# Reviewing a nanobody interface on a RelE-family toxin

A phenylalanine on a helix of the target, with a tyrosine one helical turn before it, gives this site its character: an aromatic, greasy patch with acidic residues close by. The target is the addiction module toxin RelE from the Parcubacteria group, and the binder is a nanobody. RelE toxins are best known for cutting messenger RNA on the ribosome.

Target sequence: MKINFLFSEMYDFLFSLDDISVGKINKSIGLLEKYGHTIRYPHTKNISAGIFELRVIGVNNIRIFFIFKNEEAIILHAIIKKTQKLTHKDLDYVISLKNKLY

Starting nanobody sequence: QVQLVESGGGLVQAGGSLRLSCGASGTDISDMPLGWYRQASGKQRELVASIFHGGRIKYADSVKGRFTISRDNAKNTVYLQMNSLKPEDTAVYYCKAASLSSSRIRYYWGQGTQVTVSS

Here is the predicted structure of the unmutated complex.
Amino acid sequence: MKINFLFSEMYDFLFSLDDISVGKINKSIGLLEKYGHTIRYPHTKNISAGIFELRVIGVNNIRIFFIFKNEEAIILHAIIKKTQKLTHKDLDYVISLKNKLY
Amino acid sequence: QVQLVESGGGLVQAGGSLRLSCGASGTDISDMPLGWYRQASGKQRELVASIFHGGRIKYADSVKGRFTISRDNAKNTVYLQMNSLKPEDTAVYYCKAASLSSSRIRYYWGQGTQVTVSS
Repeated sequence: MKINFLFSEMYDFLFSLDDISVGKINKSIGLLEKYGHTIRYPHTKNISAGIFELRVIGVNNIRIFFIFKNEEAIILHAIIKKTQKLTHKDLDYVISLKNKLY
Repeated sequence: QVQLVESGGGLVQAGGSLRLSCGASGTDISDMPLGWYRQASGKQRELVASIFHGGRIKYADSVKGRFTISRDNAKNTVYLQMNSLKPEDTAVYYCKAASLSSSRIRYYWGQGTQVTVSS
């Protein structure tokens, strides 16, 4: 499955990370590329209708949000989470990015 | 093959100035986040200045007001103007770029250029 990074803020997020965290992100994106729609928990989680998260666990606990559209996985946003639960602010922002694609 | 090559380092007296250059080949850096890092002997590598995608600039607190990062897209080059240099600025300075290609995040580092500030 093709992976598409439409939002430039993702490059800025990635630039600021340590090499170990980026390596783990690349591995997780590689699994999404390989398995596409068949990728399952614990690698992904459905967080709202049509929005999924990749879970990257390590020294940094990273969540990467994406959708499936036109046979592609479109990466919307990424964050470092201190807790397991998303805030309303996090979810609202990701929903706003999804809405720009429709 | 992507290469980043730093130049402009050297020995300078405290209060002096240097301009570092980082020339890129094998890729167009105009859309990439770019930055300068430094590593003093026995210390961890630290961010000095960066230009993010969209043109946002960030400086380490220790260099604000003294250092200026800039980019010349026509020359595929990033610069660090270093003014009012202090002995604690002595370090190897590294250029970094980040790219996303074929669903992969890649970092590119230069080999480093030595800056030595004498008191």

Numbering runs sequentially along each chain. All structures and binding outcomes here are computed, not measured in a laboratory.

The phenylalanine is the target's F15 and the tyrosine its Y11. In the starting model, the binder's P33, F52, K96 and A98 all touch F15. The binder's R56 forms a salt bridge with the target's D12, while its I105 and Y107 cover the target's V22 further along. Each design below is compared with the parent sequence, meaning the best design so far.

## 1. P33->A + G54->D

What P33->A + G54->D does, basically, is leave predicted binding as it was, so the parent sequence stays. P33, in CDR1, packs against the target's Y11 and F15; A33 keeps only F15, plausibly because alanine is smaller. In CDR2, neither G54 nor D54 holds a steady contact. Nearby, the binder's F52 moves from F15 to Y11, and L100 lets go of the target's F5. R56 gains contact with S8 as H53 loses it.

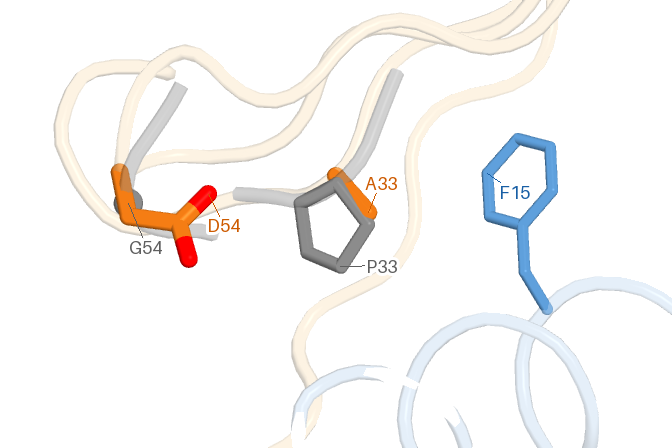
P33->A and G54->D, with the old side chains in gray, the new ones in orange and the target's F15 in blue. Only one of the repeated predictions is pictured each time, with dashes for its possible hydrogen bonds; the text goes by what most predictions agree on, which may be fewer bonds.

## 2. A98->L + L100->I

A98->L + L100->I on the target: probable improvement, and the pair is carried forward. Both positions are in CDR3. A98 touches only the target's F15, whereas L98 spreads over Y11, L14 and F15. I100 keeps the contacts L100 had, with F5 and Y11. The broader apolar cover from leucine probably contributes, though the two replacements are not separated. The binder's I105 also gains F5, and its Y107 gains L17.

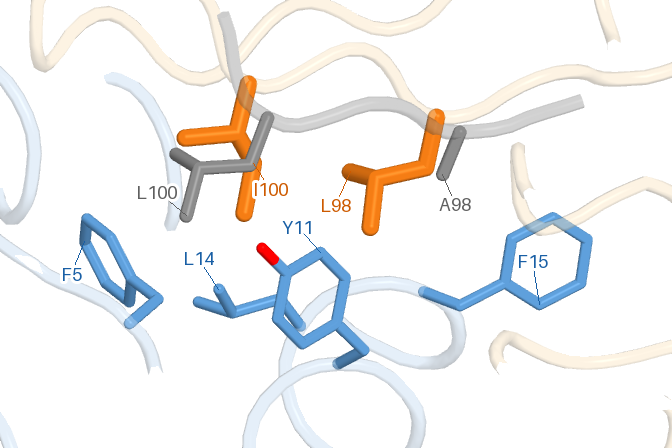
A98->L and L100->I, shown with the target's F5, Y11, L14 and F15.

## 3. P33->A + S103->G

Carrying P33->A + S103->G, the binder forms an interaction predicted to be stronger than that of the parent sequence, and it becomes the new parent. A33 now keeps both Y11 and F15. In CDR3, S103 packs on the target's I3 and hydrogen-bonds to E33; G103 gives up that bond and makes only slight contacts.

The gains lie elsewhere: the binder's Y37 hydrogen-bonds to the backbone of F15, and L47 and S50 pack against F15. Against that, F52 leaves F15, I105 leaves F5, and Y107 loses a bond to the backbone of L14. Two smaller side chains may let the binder settle more fully around F15, but the contacts do not show which one matters.

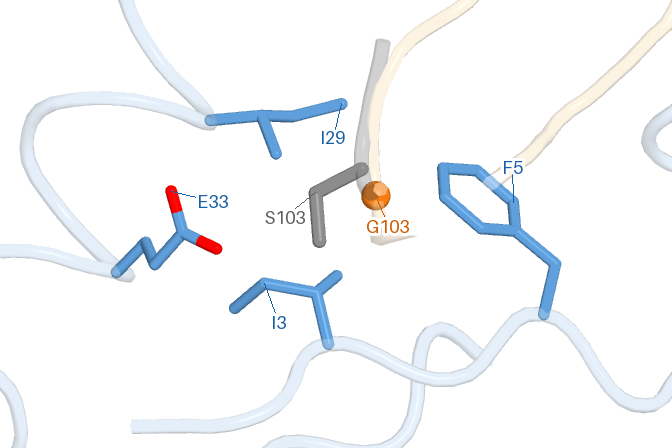
S103->G, shown with the target's I3, F5, I29 and E33.

## 4. G35->F + I100->W

The G35->F + I100->W variant is compared with the parent sequence, and its predicted binding is judged far worse. It is dropped. G35, in CDR1, lightly touches the target's F15, and I100, in CDR3, packs among F5, Y11 and L14. With both replaced, the model offers no trustworthy arrangement of the complex, so there are no new contacts to interpret. Two large aromatic side chains may simply be too bulky here, but their effects cannot be told apart.

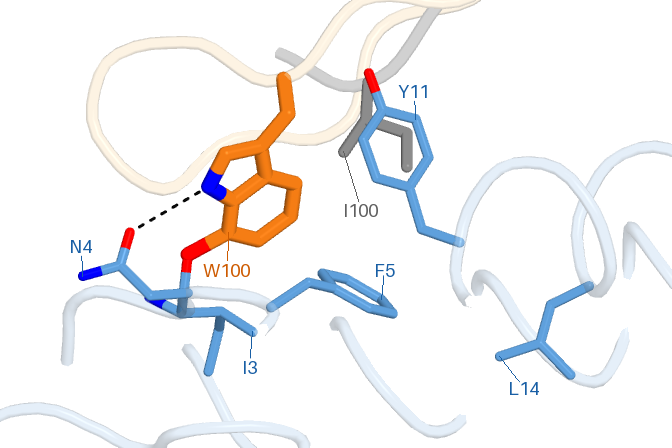
I100->W, shown with the target's I3, N4, F5, Y11 and L14.

## 5. S50->W + K96->F

According to the prediction, the S50->W + K96->F variant binds the target far worse than the parent sequence, which is retained. S50, in CDR2, packs on the target's F15. K96, in CDR3, packs there too, and its side chain hydrogen-bonds to the F15 backbone. Again the modelled pose is too uncertain to read. Phenylalanine cannot replace lysine's side-chain hydrogen bond, which may be part of the problem; the bulk of W50 may be another part.

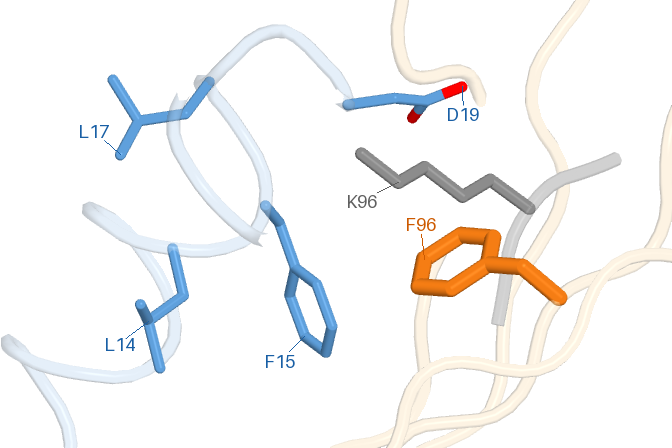
K96->F, shown with the target's L14, F15, L17 and D19.

## 6. F52->S + H53->I

Checked F52->S + H53->I in silico; it looks like a binder upgrade, and both replacements are kept. These neighbours sit in CDR2, where F52 and H53 both pack on the target's Y11. S52 instead hydrogen-bonds to D12, while I53 packs on S8 and Y11. The likely benefit is a division of labour, with a small polar group facing the acid and an apolar one facing the tyrosine. The share owed to each is unknown.

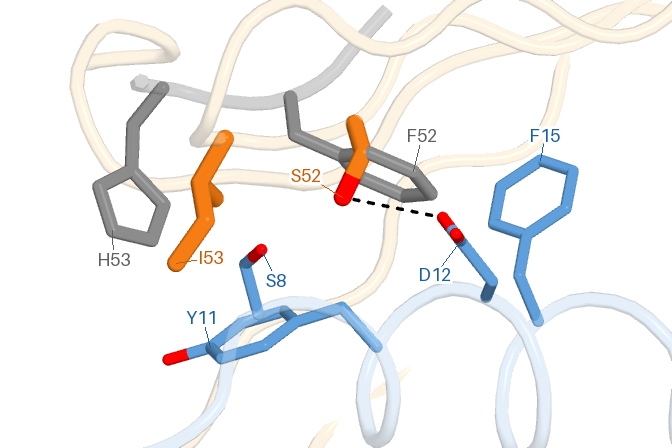
F52->S and H53->I, shown with the target's S8, Y11, D12 and F15.

## 7. I53->L + L98->F

What I53->L + L98->F does, basically, is reduce predicted binding, so the parent sequence stands. L53 keeps the target's Y11 but loses S8. F98 touches the same three residues as L98: Y11, L14 and F15.

The larger changes are around them. S52 loses its bond to D12, and K96 trades its hold on F15 for a salt bridge with D19. K58 gains D12 and R104 gains N26. The larger aromatic ring at 98 may push K96 off F15, though I53->L could also play a part.

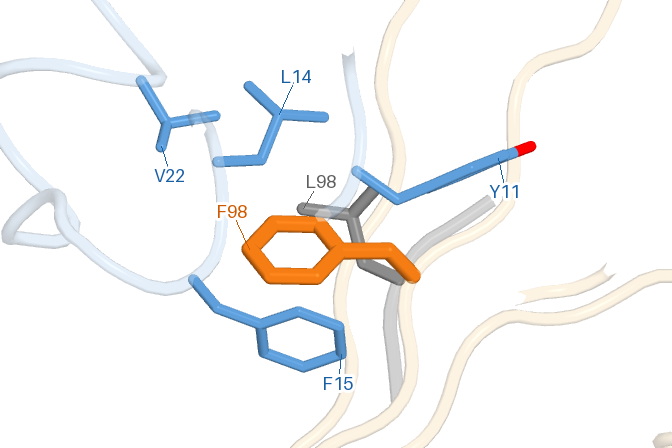
L98->F, shown with the target's Y11, L14, F15 and V22.

## 8. G54->Y + I100->S

G54->Y + I100->S on the target: probable impairment, and a large one. Neither replacement is kept. Y54 packs on the target's S8, which G54 barely reaches. S100 hydrogen-bonds to Y11 and still packs on F5, but loses L14. Serine is smaller and more polar than isoleucine, so it probably fills this greasy spot poorly. The binder's A33 also loses Y11, S52 loses D12 and I53 loses S8, while I105 gains F5.

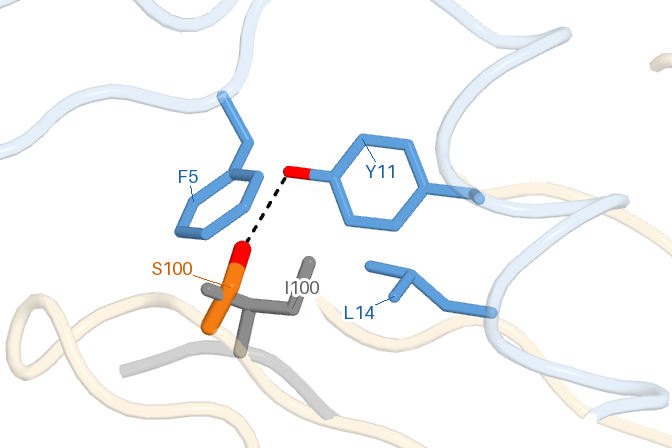
I100->S, shown with the target's F5, Y11 and L14.

## 9. S102->V + G103->R

Carrying S102->V + G103->R, the binder forms an interaction predicted to be far weaker than that of the parent sequence, which remains in place. Both residues lie in CDR3. V102 makes only light contact with the target's I3 and E33, and R103 packs on E33. Opposite charges meet there, yet no salt bridge appears. Meanwhile S52 loses D12, I53 loses S8 and I105 loses I25; K58 gains D12. Arginine's bulk in place of glycine may disturb the fit, although V102 cannot be excluded as a cause.

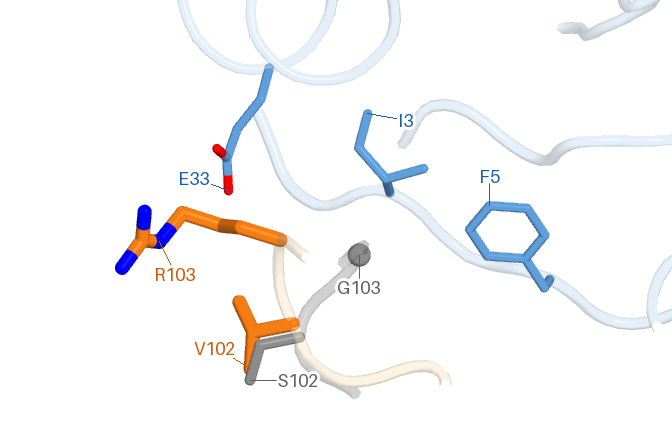
S102->V and G103->R, shown with the target's I3, F5 and E33.

## 10. G103->N + R104->L

The G103->N + R104->L variant is compared with the parent sequence, and its predicted binding is judged worse. It is not carried forward. N103 packs on the target's I3 and E33, and its side chain hydrogen-bonds to E33 and to the backbone of I3. L104 packs on N26, where R104 made only slight contact with N26 and E33. The binder's Y107 also gains a bond to the L17 backbone.

Against these gains, I105 loses I25 and W109 loses its hydrogen bond to D19. Removing arginine's positive charge near E33 may cost something, but the contacts do not fully explain the decline.

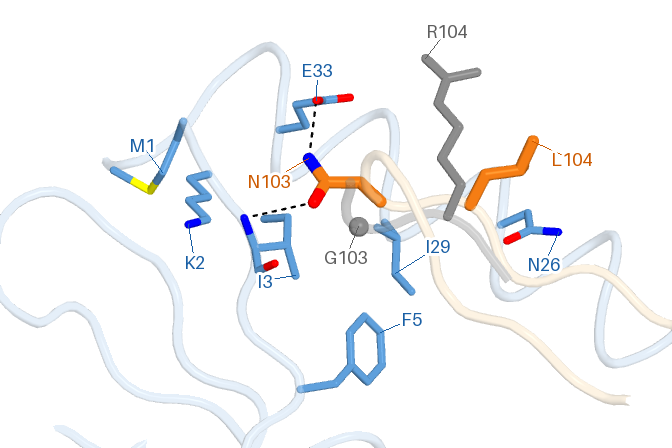
G103->N and R104->L, shown with the target's M1, K2, I3, F5, N26, I29 and E33.

## 11. S52->L + L98->V

According to the prediction, the S52->L + L98->V variant binds the target far worse than the parent sequence, so it is set aside. L52 packs on the target's D12 and F15 but cannot make serine's side-chain hydrogen bond to D12. V98 keeps F15 and loses Y11 and L14, as might be expected from a shorter side chain.

I53 also loses S8, and I105 no longer packs on N26. New bonds from Y107 to the backbones of L14 and L17, and R104 packing on N26, do not rescue the prediction. The two replacements share the blame unresolved.

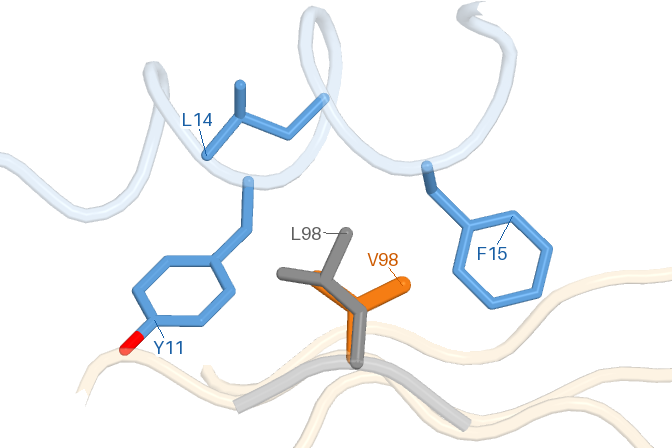
L98->V, shown with the target's Y11, L14 and F15.

## 12. I100->V + Y107->F

Checked I100->V + Y107->F in silico; it looks like a severe binder downgrade, and the parent sequence is kept. V100 holds the target's F5 and Y11 but loses L14, consistent with its smaller size. In CDR3's far end, F107 keeps D19 and V22 and adds L14.

The binder's A33 loses Y11, S52 loses D12 and I53 loses S8, while I105 gains F5. Nothing at 107 itself accounts for so large a drop.

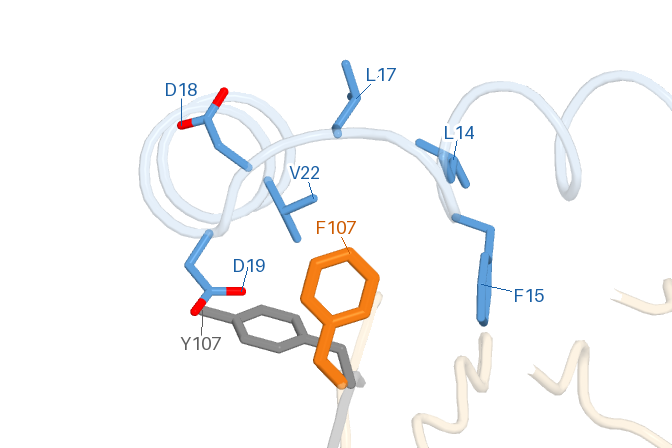
Y107->F, shown with the target's L14, F15, L17, D18, D19 and V22.

## 13. G103->S + Y107->L

What G103->S + Y107->L does, basically, is leave predicted binding as it was, and the parent sequence is unchanged. S103 packs on the target's I3 and hydrogen-bonds to its backbone and to E33. L107 still packs on D19 and V22, so an apolar side chain seems able to do tyrosine's job here. K58 gains D12, and W109 adds packing on D19. These extra contacts bring no predicted net gain.

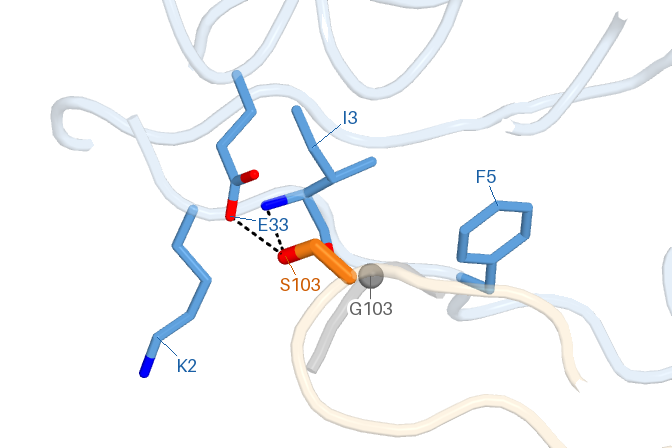
G103->S, shown with the target's K2, I3, F5 and E33.

## 14. L98->E + I100->L

L98->E + I100->L on the target: probable impairment, again large, and the pair is rejected. L100 retains all of I100's contacts: F5, Y11 and L14. E98 packs on the target's L14 and F15 and hydrogen-bonds to the F15 backbone, but loses Y11. A charged side chain probably suits this apolar patch poorly.

S52 loses D12, I53 loses S8 and Y107 loses D19. R104 gains N26 and I29, and Y107 gains a bond to the L14 backbone.

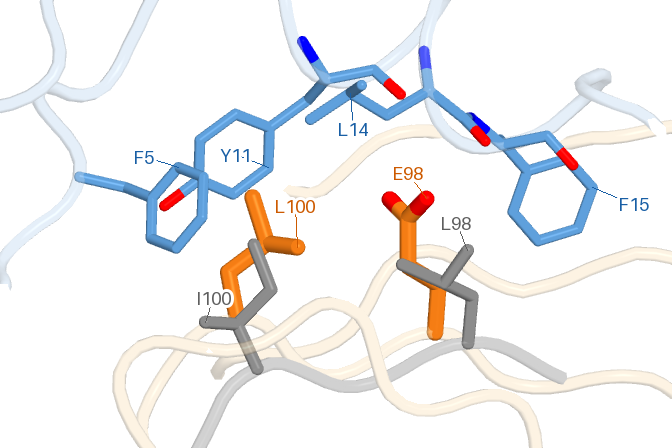
L98->E and I100->L, shown with the target's F5, Y11, L14 and F15.

## 15. I53->Y + I100->V

Carrying I53->Y + I100->V, the binder forms an interaction predicted to be weaker than that of the parent sequence, which stays. Y53 keeps the target's Y11 but loses S8, and V100 keeps F5 and Y11 but loses L14. S52 also gives up D12 and L98 gives up Y11, while K58 gains D12. Valine's reduced apolar reach is one likely factor; the contribution of Y53 is not isolated.

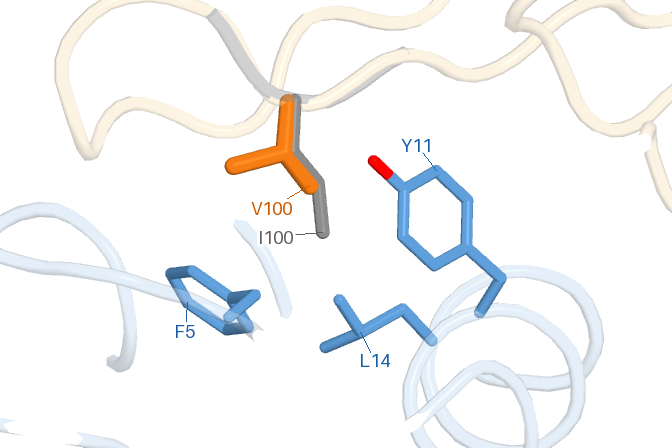
I100->V, shown with the target's F5, Y11 and L14.

## 16. D31->I + L98->I

The D31->I + L98->I variant is compared with the parent sequence, and its predicted binding is judged worse, so it is not adopted. D31, in CDR1, brushes the target's Y11; I31 has no steady contact. I98 touches the same Y11, L14 and F15 as L98.

Around them, S52 loses D12, I53 loses S8, and K96 swaps its bond to the F15 backbone for a salt bridge with D19. R104 gains N26. The branched shape of isoleucine may fit less well than leucine, but the contacts at 98 do not prove it.

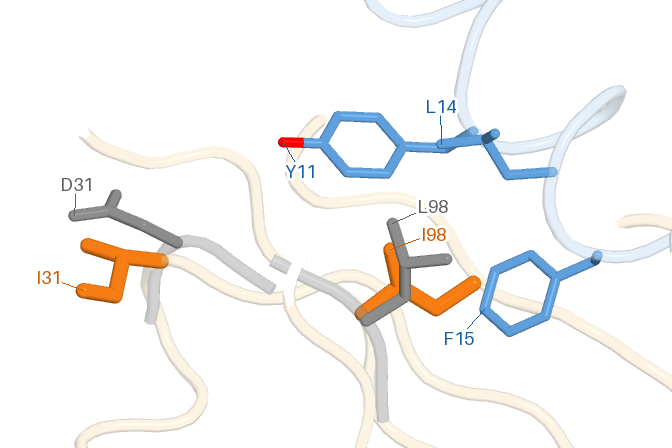
D31->I and L98->I, shown with the target's Y11, L14 and F15.

## The resulting design

The overall best is the design from section 6. It differs from the start by P33->A, F52->S, H53->I, A98->L, L100->I and S103->G, and is predicted to bind far better than the starting nanobody.

Final nanobody sequence: QVQLVESGGGLVQAGGSLRLSCGASGTDISDMALGWYRQASGKQRELVASISIGGRIKYADSVKGRFTISRDNAKNTVYLQMNSLKPEDTAVYYCKALSISSGRIRYYWGQGTQVTVSS

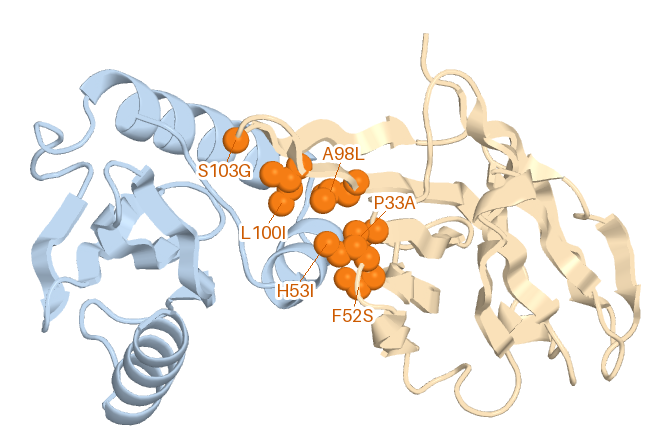
The whole final complex, with the target in pale blue, the binder in pale orange and the side chains that differ from the start as orange spheres.

## What this target wants from a binder

The predictions favor a binder that surrounds the target's F15 and Y11 with well-fitted apolar side chains and meets the neighbouring acid with polar or positive ones.

Position 98 is central. Leucine is the preferred choice: phenylalanine, valine, glutamate and isoleucine all appear in weaker designs, though always beside a second replacement. Position 100 wants a medium-sized apolar residue that reaches F5, Y11 and L14. Isoleucine serves well, while designs with tryptophan, serine or valine decline. Leucine keeps the contacts, but its effect is hidden by its partner, L98->E.

In CDR2, the favored pattern is serine at 52 for D12 and isoleucine at 53 for S8 and Y11. R56 adds a salt bridge with D12 and is best left alone, although it is never tested. Keeping K96 on the F15 backbone also looks wise; its shift to D19 accompanies two weaker designs.

Small residues suit positions 33 and 103. At 103, serine is tolerated alongside Y107->L, but extra contacts with I3 and E33 are no guarantee of improvement, and arginine is best avoided. Position 107 needs apolar cover over V22, which leucine appears able to provide. I105 deserves to be preserved for its packing on L14, V22, I25 and N26.

Above all, the predictions caution against bulky aromatics at tight positions and against judging a replacement by its own new contacts alone. Several weaker designs gain a contact where they are changed and lose the S52 bond to D12 elsewhere.